Scientist: The target is an ATP-binding protein from Pseudomonadota, possibly just one domain of it: MNIQIADITLHIDESLDAENRARIETAIRAVDGVVSVHAQTDRPHLMIVGYNPEKTSSAAILEAATAQGIHAELIGL

The starting nanobody, numbered sequentially along the chain, is: QVQLVESGGGLVQAGDSLRLSCAASGRDSSIRASGWFRQALGKEREFVAVIFSSSGETYYTDSVKGRFTISRDNAKNTVYLQMNSLKPEDTAVYYCARLAGGGVTIVIDPNSYDYWGQGTQVTVSS

Here is the predicted structure of the unmutated complex.
């Protein structure tokens, strides 16, 4: 059985503190099909999201983030 | 409306450097990202580099990573592309673009960008 996971990087315009970052990450993880959300320690505006493209899409992940009232962009597919 | 004007293109030899400039003028608008794209003869316009307005974060296509640097001067409303170690395959018309938002926001997709310059030719001879 092959499980295919896609990766996408989000750029978030706002400078988020740890509490608000955790809130955004929680919202993204709640999307059915999201497997992981990872932030690089020295790149606080970026989030790397792993997801199952048979269950969800990069567009849905972007919407989950922006629905929290922040501005974000997809980097890549 | 925002008007974008590229400059700094030209004919150079492989291994040379060039610095492209993209000066913006016109009506003020909220810009979220500024990018460079290029189009070689007979090919589609492809992503080169982006800088995000709020964070200063940058992202590059793999073929230019380590050789090209995007930067900005906010006081001059100008974005730069420093191109080092140029190769013949870098030959293209280079376009600057600005993303203001309001639609699909995929920064490597030229359709995400709202404003475009007219392009500047970069030719790299061997």

Structures and binding effects here are all model predictions, so experiments might show something different.

The first trial is F52S+Y59F+I106V. How does it fare?

Colleague: It is expected to be a much weaker binder. In the parent's CDR2, F52 lies against target H11, E73 and I75, and Y59 against I75, while I106 in CDR3 touches L74. The variant has no reliable pose. Losing the F52 ring is a plausible cause, though the substitutions are not separated.

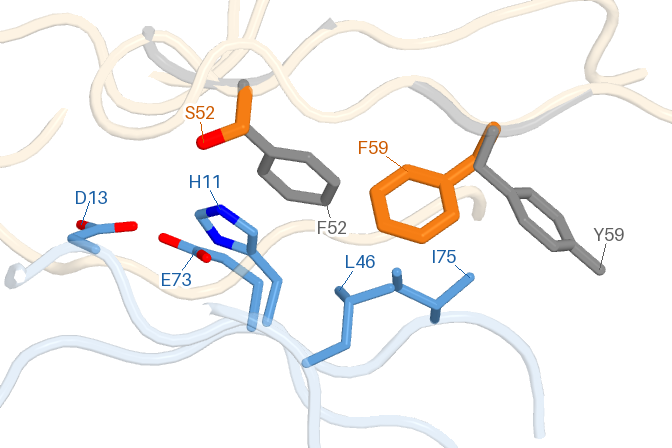
F52S and Y59F, overlaid on the parent's pose near target H11, E73 and I75, with old side chains gray, new ones orange and target residues blue. Dashes in these pictures mark polar contacts in a single prediction; the text goes by what most predictions agree on, which may be fewer bonds.

Scientist: What about T105L+I106Y+I108N, all in CDR3?

Colleague: That underperforms in silico. The parent's T105 rests on target E73 and forms a backbone hydrogen bond with L74, I106 touches L74, and I108 meets G76. Changing all three leaves the docking uncertain, with no clear culprit.

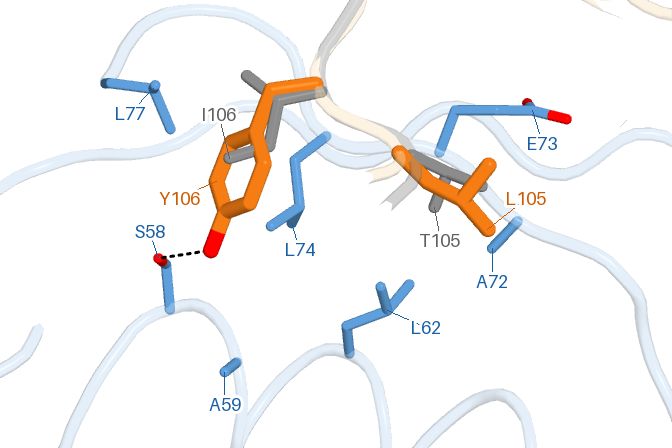
T105L and I106Y beside target L62, E73 and L74.

Scientist: And with glutamine at 105, T105Q+I106Y+I108N?

Colleague: This also is expected to bind more weakly than the parent. Polar glutamine gives no more convincing a pose along target E73 to G76 than leucine. Either both are too long, or the trouble lies in the shared substitutions.

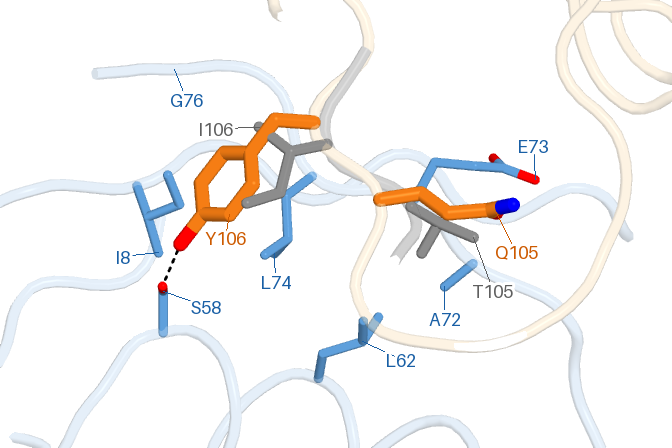
I106Y and T105Q near target E73, L74 and G76.

Scientist: What does R32N+F52H do?

Colleague: It is predicted to be very harmful. R32, in CDR1, forms salt bridges with target D13 and E73 and a hydrogen bond to the A72 backbone. Asparagine lacks that charge and reach, and histidine is a more polar ring than F52. Either could explain why no dependable pose emerges.

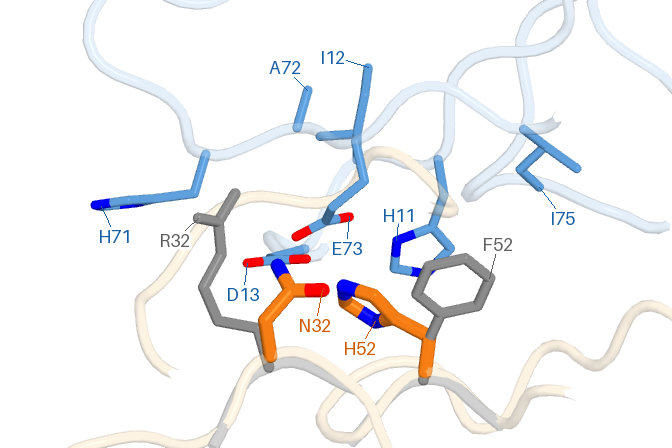
R32N and F52H overlaid on the parent's pose, with target H11, D13, E73 and I75.

Scientist: How about F52L+T105Q+I108N?

Colleague: It underperforms badly in silico, and its placement is unresolved. Leucine is hydrophobic but offers target H11, E73 and I75 no flat ring. The CDR3 substitutions also occur in earlier weak variants, so the blame is hard to assign.

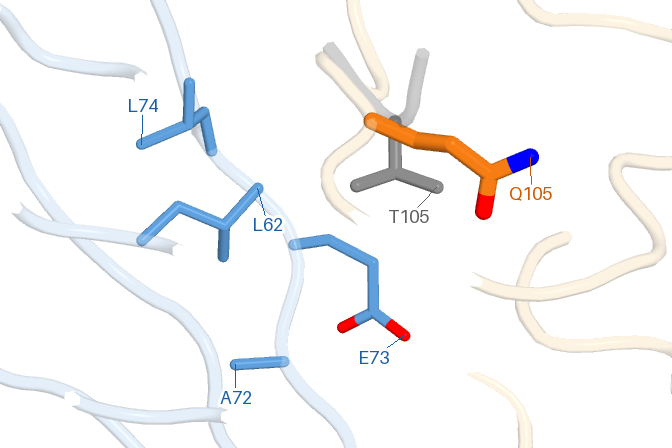
T105Q overlaid on the parent's pose near target A72, E73 and L74.

Scientist: What happens with T105S+I106Y?

Colleague: It is expected to be a stronger binder, and becomes the parent. S105 keeps threonine's contact with target E73 and its backbone bond to L74. Y106 spreads over L74, I75 and G76, where isoleucine reaches only L74. That broader coverage may help, though serine could contribute too.

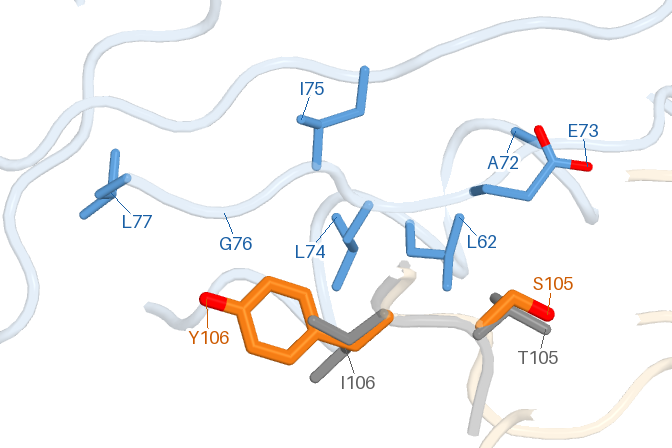
T105S and I106Y alongside target E73, L74, I75 and G76.

Scientist: From this parent, what of F52R+S54G?

Colleague: The pair is predicted to be severely harmful, with no trustworthy pose. S54, in CDR2, touches target D13 and hydrogen-bonds to its backbone, and glycine has no hydroxyl to offer. Arginine puts a flexible, charged chain where the ring meets target I75, probably a poor match.

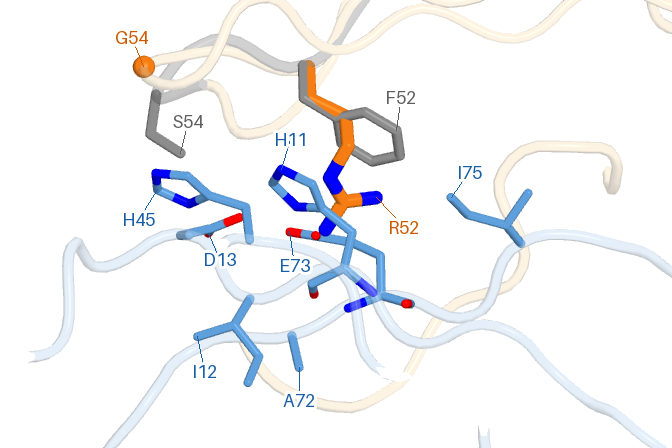
F52R and S54G overlaid on the parent's pose near target H11, D13 and I75.

Scientist: And S55D+S105R?

Colleague: It underperforms in silico. In CDR2, D55 keeps serine's hydrogen bond to target H11 and adds one to H45, and binder V104 picks up target L62. R105 holds the backbone bond to L74 but loses contact with E73, despite their opposite charges. That loss may outweigh the gains.

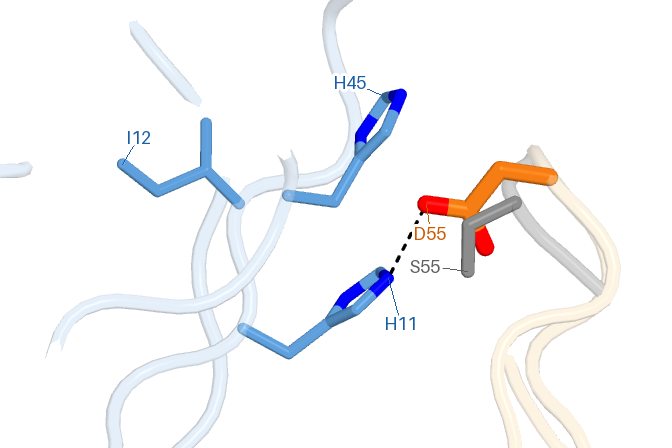
S55D with target H11, I12 and H45.

Scientist: How does F52Y+V107E do?

Colleague: Expect a far weaker binder; the model cannot place it reliably. V107, in CDR3, sits against target E73 and I75 and shares a backbone hydrogen bond with L74. Glutamate there could repel E73 and bury a charge against I75. The added hydroxyl at 52 is not tested separately.

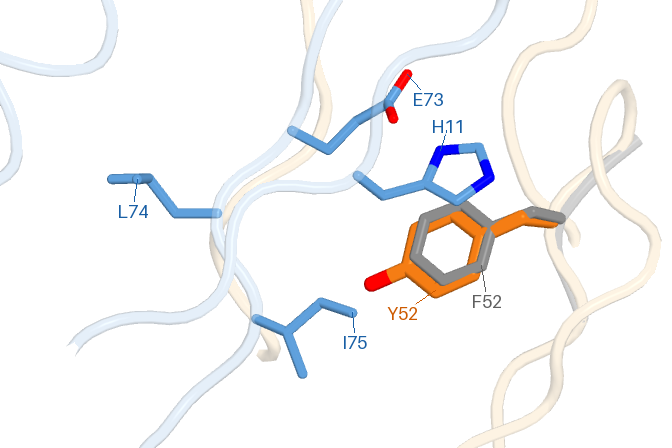
F52Y overlaid on the parent's pose beside target H11, E73 and I75.

Scientist: What about S105T+I108N?

Colleague: It is predicted to be very harmful, leaving the contacts with target E73, L74 and G76 in doubt. Threonine is accommodated in the starting design, whereas every variant with N108 lacks a reliable pose. That casts suspicion on asparagine.

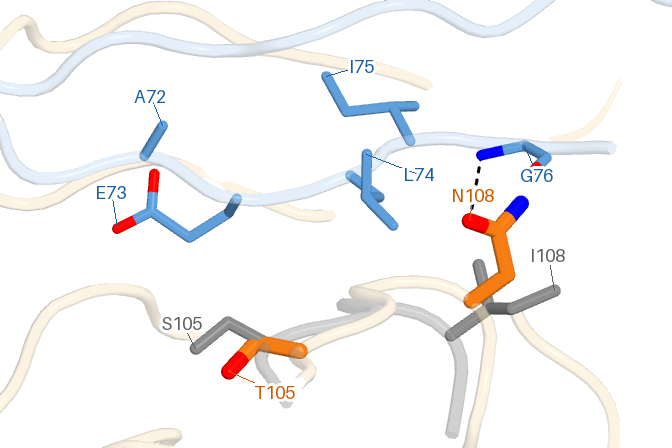
S105T and I108N near target E73, L74 and G76.

Scientist: Next is F52M+S55D+V107I.

Colleague: That is expected to be a weaker binder. M52 keeps target H11 and E73 but loses I75, I107 loses E73, and D55 simply preserves serine's contacts. Binder E57 also stops packing against target H11 and R43. Binder F47 gains target L77, apparently too little to offset the looser fit.

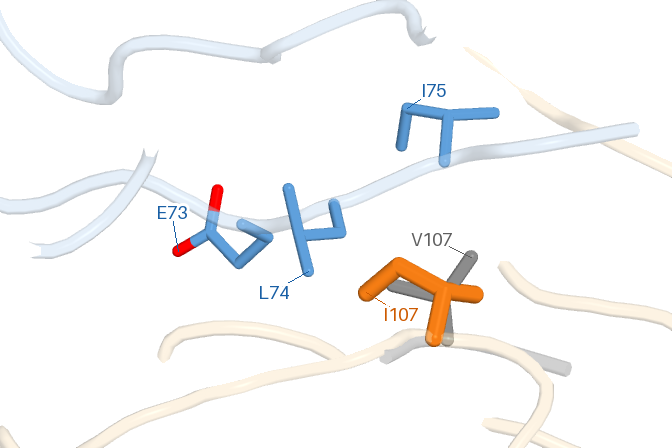
V107I beside target E73, L74 and I75.

Scientist: And F52L+S55N?

Colleague: It underperforms by a wide margin in silico, with no settled docking. S55 nestles against target H11 and H45. Since the similarly sized aspartate can keep those contacts, I suspect the missing F52 ring more than asparagine.

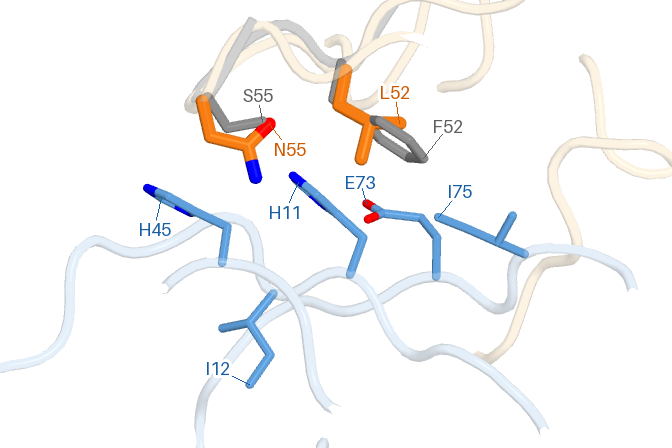
F52L and S55N overlaid on the parent's pose near target H11, H45 and I75.

Scientist: What does F52R+S55L give?

Colleague: A much weaker binder is expected, again without a credible pose. Besides the ring being lost, leucine's side chain cannot replace serine's hydrogen bond to target H11.

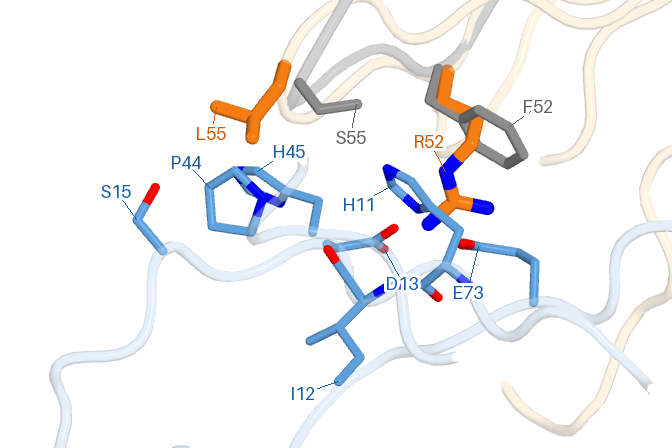
F52R and S55L overlaid on the parent's pose, with target H11, H45 and E73.

Scientist: How about E57D+Y59H+I108S?

Colleague: It outperforms the parent in silico and replaces it. In CDR2, the shorter D57 keeps the salt bridge to target R43 and contact with H11, giving up packing on R43 and L46. H59 still meets I75, while S108 only grazes G76. Binder V104 gains target L62, and V107 loses E73. These shifts don't readily explain the improvement, but 108 evidently need not be hydrophobic.

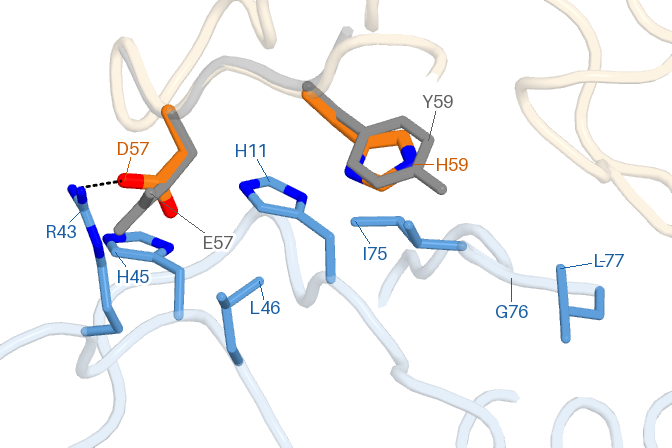
E57D and Y59H near target H11, R43, L46 and I75.

Scientist: What about R32E+S54R+Y106T?

Colleague: It is predicted to be highly harmful, and no pose is convincing. E32 would face the acidic target D13 and E73, and R54 may crowd D13. Threonine also replaces Y106, which in this parent touches target S58 and L74 and hydrogen-bonds to S58. The charge reversal at 32 seems the likeliest problem.

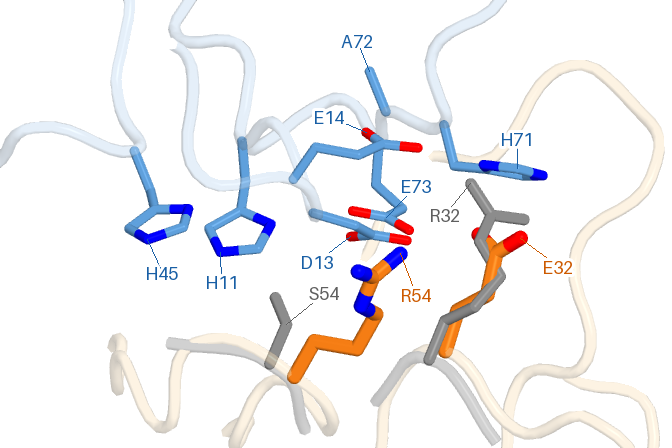
R32E and S54R near target D13, A72 and E73.

Scientist: And S54I+S55D+Y106F?

Colleague: It underperforms heavily in silico, with the binding geometry unclear. The substitutions remove the hydroxyl at 54, beside target D13, and that at 106, beside target S58. Both lost hydrogen bonds are candidates, and D55 adds a charge near H11 and H45.

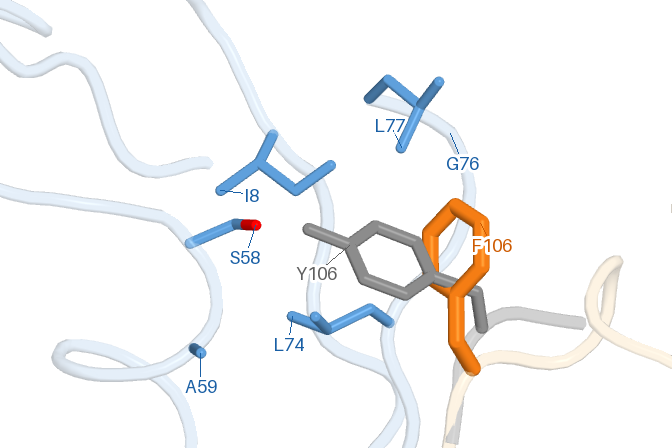
Y106F near target S58, A59 and L74.

Scientist: What comes of S53W+G56D+Y106V?

Colleague: This is expected to be a stronger binder, and is carried forward as the parent. CDR2 positions 53 and 56 make no lasting target contact before or after. V106 keeps target L74 but drops S58, and binder V104 loses L62. The contacts don't account for the gain, though an effect on loop shape is possible. Tyrosine's bond to target S58 appears dispensable.

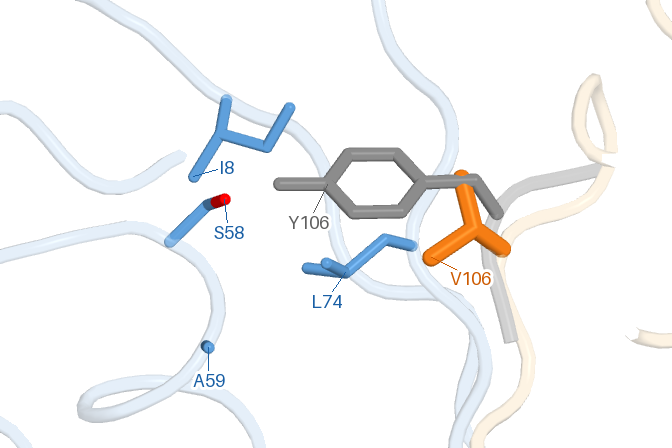
Y106V beside target S58, A59 and L74.

Scientist: How does S55R+D57L+S105D fare?

Colleague: It is predicted to be very harmful, and the pose becomes uncertain. L57 cannot form the salt bridge to target R43, R55 brings bulk beside H11 and H45, and D105 puts an acid next to E73. Any of these could be responsible.

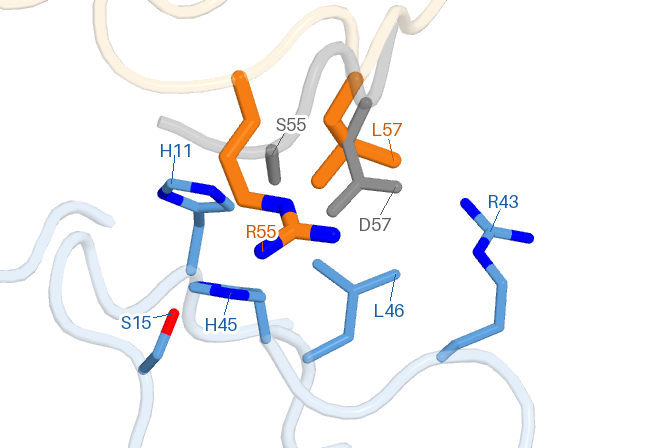
S55R and D57L near target H11, R43 and H45.

Scientist: And R32Q+V106A?

Colleague: It is expected to be a much weaker binder, although it still docks. Q32 hydrogen-bonds to target D13 and E73, but the salt bridges and the bond to A72 are gone. A106 still touches L74, and binder V104 regains target L62. Neutral hydrogen bonds seem a poor substitute for arginine's charge, though the smaller alanine may also cost something.

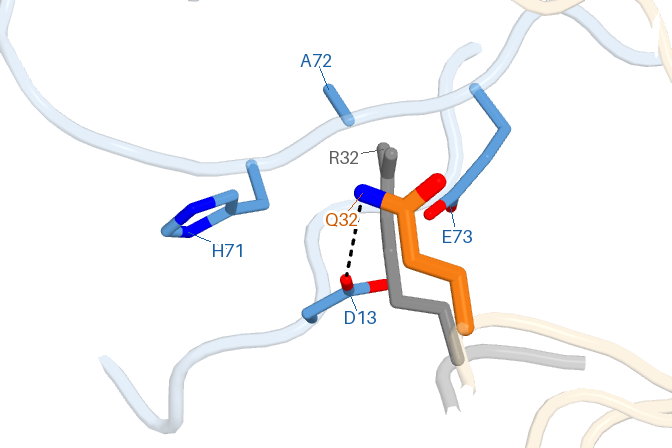
R32Q with target D13, A72 and E73.

Scientist: Which design is best overall?

Colleague: The one carrying S53W+G56D+E57D+Y59H+T105S+I106V+I108S. It far outperforms the start in silico, with a moderately confident predicted interface. Its sequence is: QVQLVESGGGLVQAGDSLRLSCAASGRDSSIRASGWFRQALGKEREFVAVIFWSSDDTHYTDSVKGRFTISRDNAKNTVYLQMNSLKPEDTAVYYCARLAGGGVSVVSDPNSYDYWGQGTQVTVSS

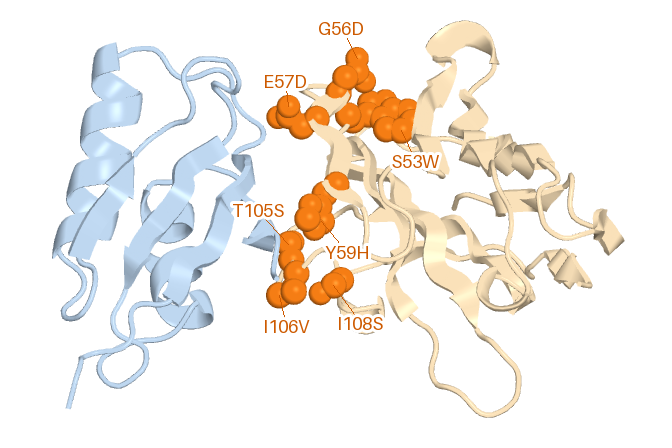
The final complex, target pale blue and binder pale orange, with side chains that differ from the start as orange spheres.

Scientist: So what does this target want from a binder?

Colleague: The predictions favor arginine at binder position 32, pairing with target D13 and E73, and phenylalanine at 52, covering H11, E73 and I75. They favor small serines at 54 and 55 for hydrogen bonds to D13 and H11, an acid at 57 for R43, and a ring such as histidine at 59 against I75.

In CDR3, they favor backbone bonds from 105 and 107 to target L74, with a small hydroxyl side chain at 105 and valine at 107. Position 106 accepts valine, isoleucine or tyrosine against L74, and 108 accepts serine.

They disfavor replacing R32 or F52, bulk at 54, 55 or 105, acids at 105 or 107 near target E73, and asparagine at 108. Every trial combines substitutions, so these preferences for single positions remain inferences.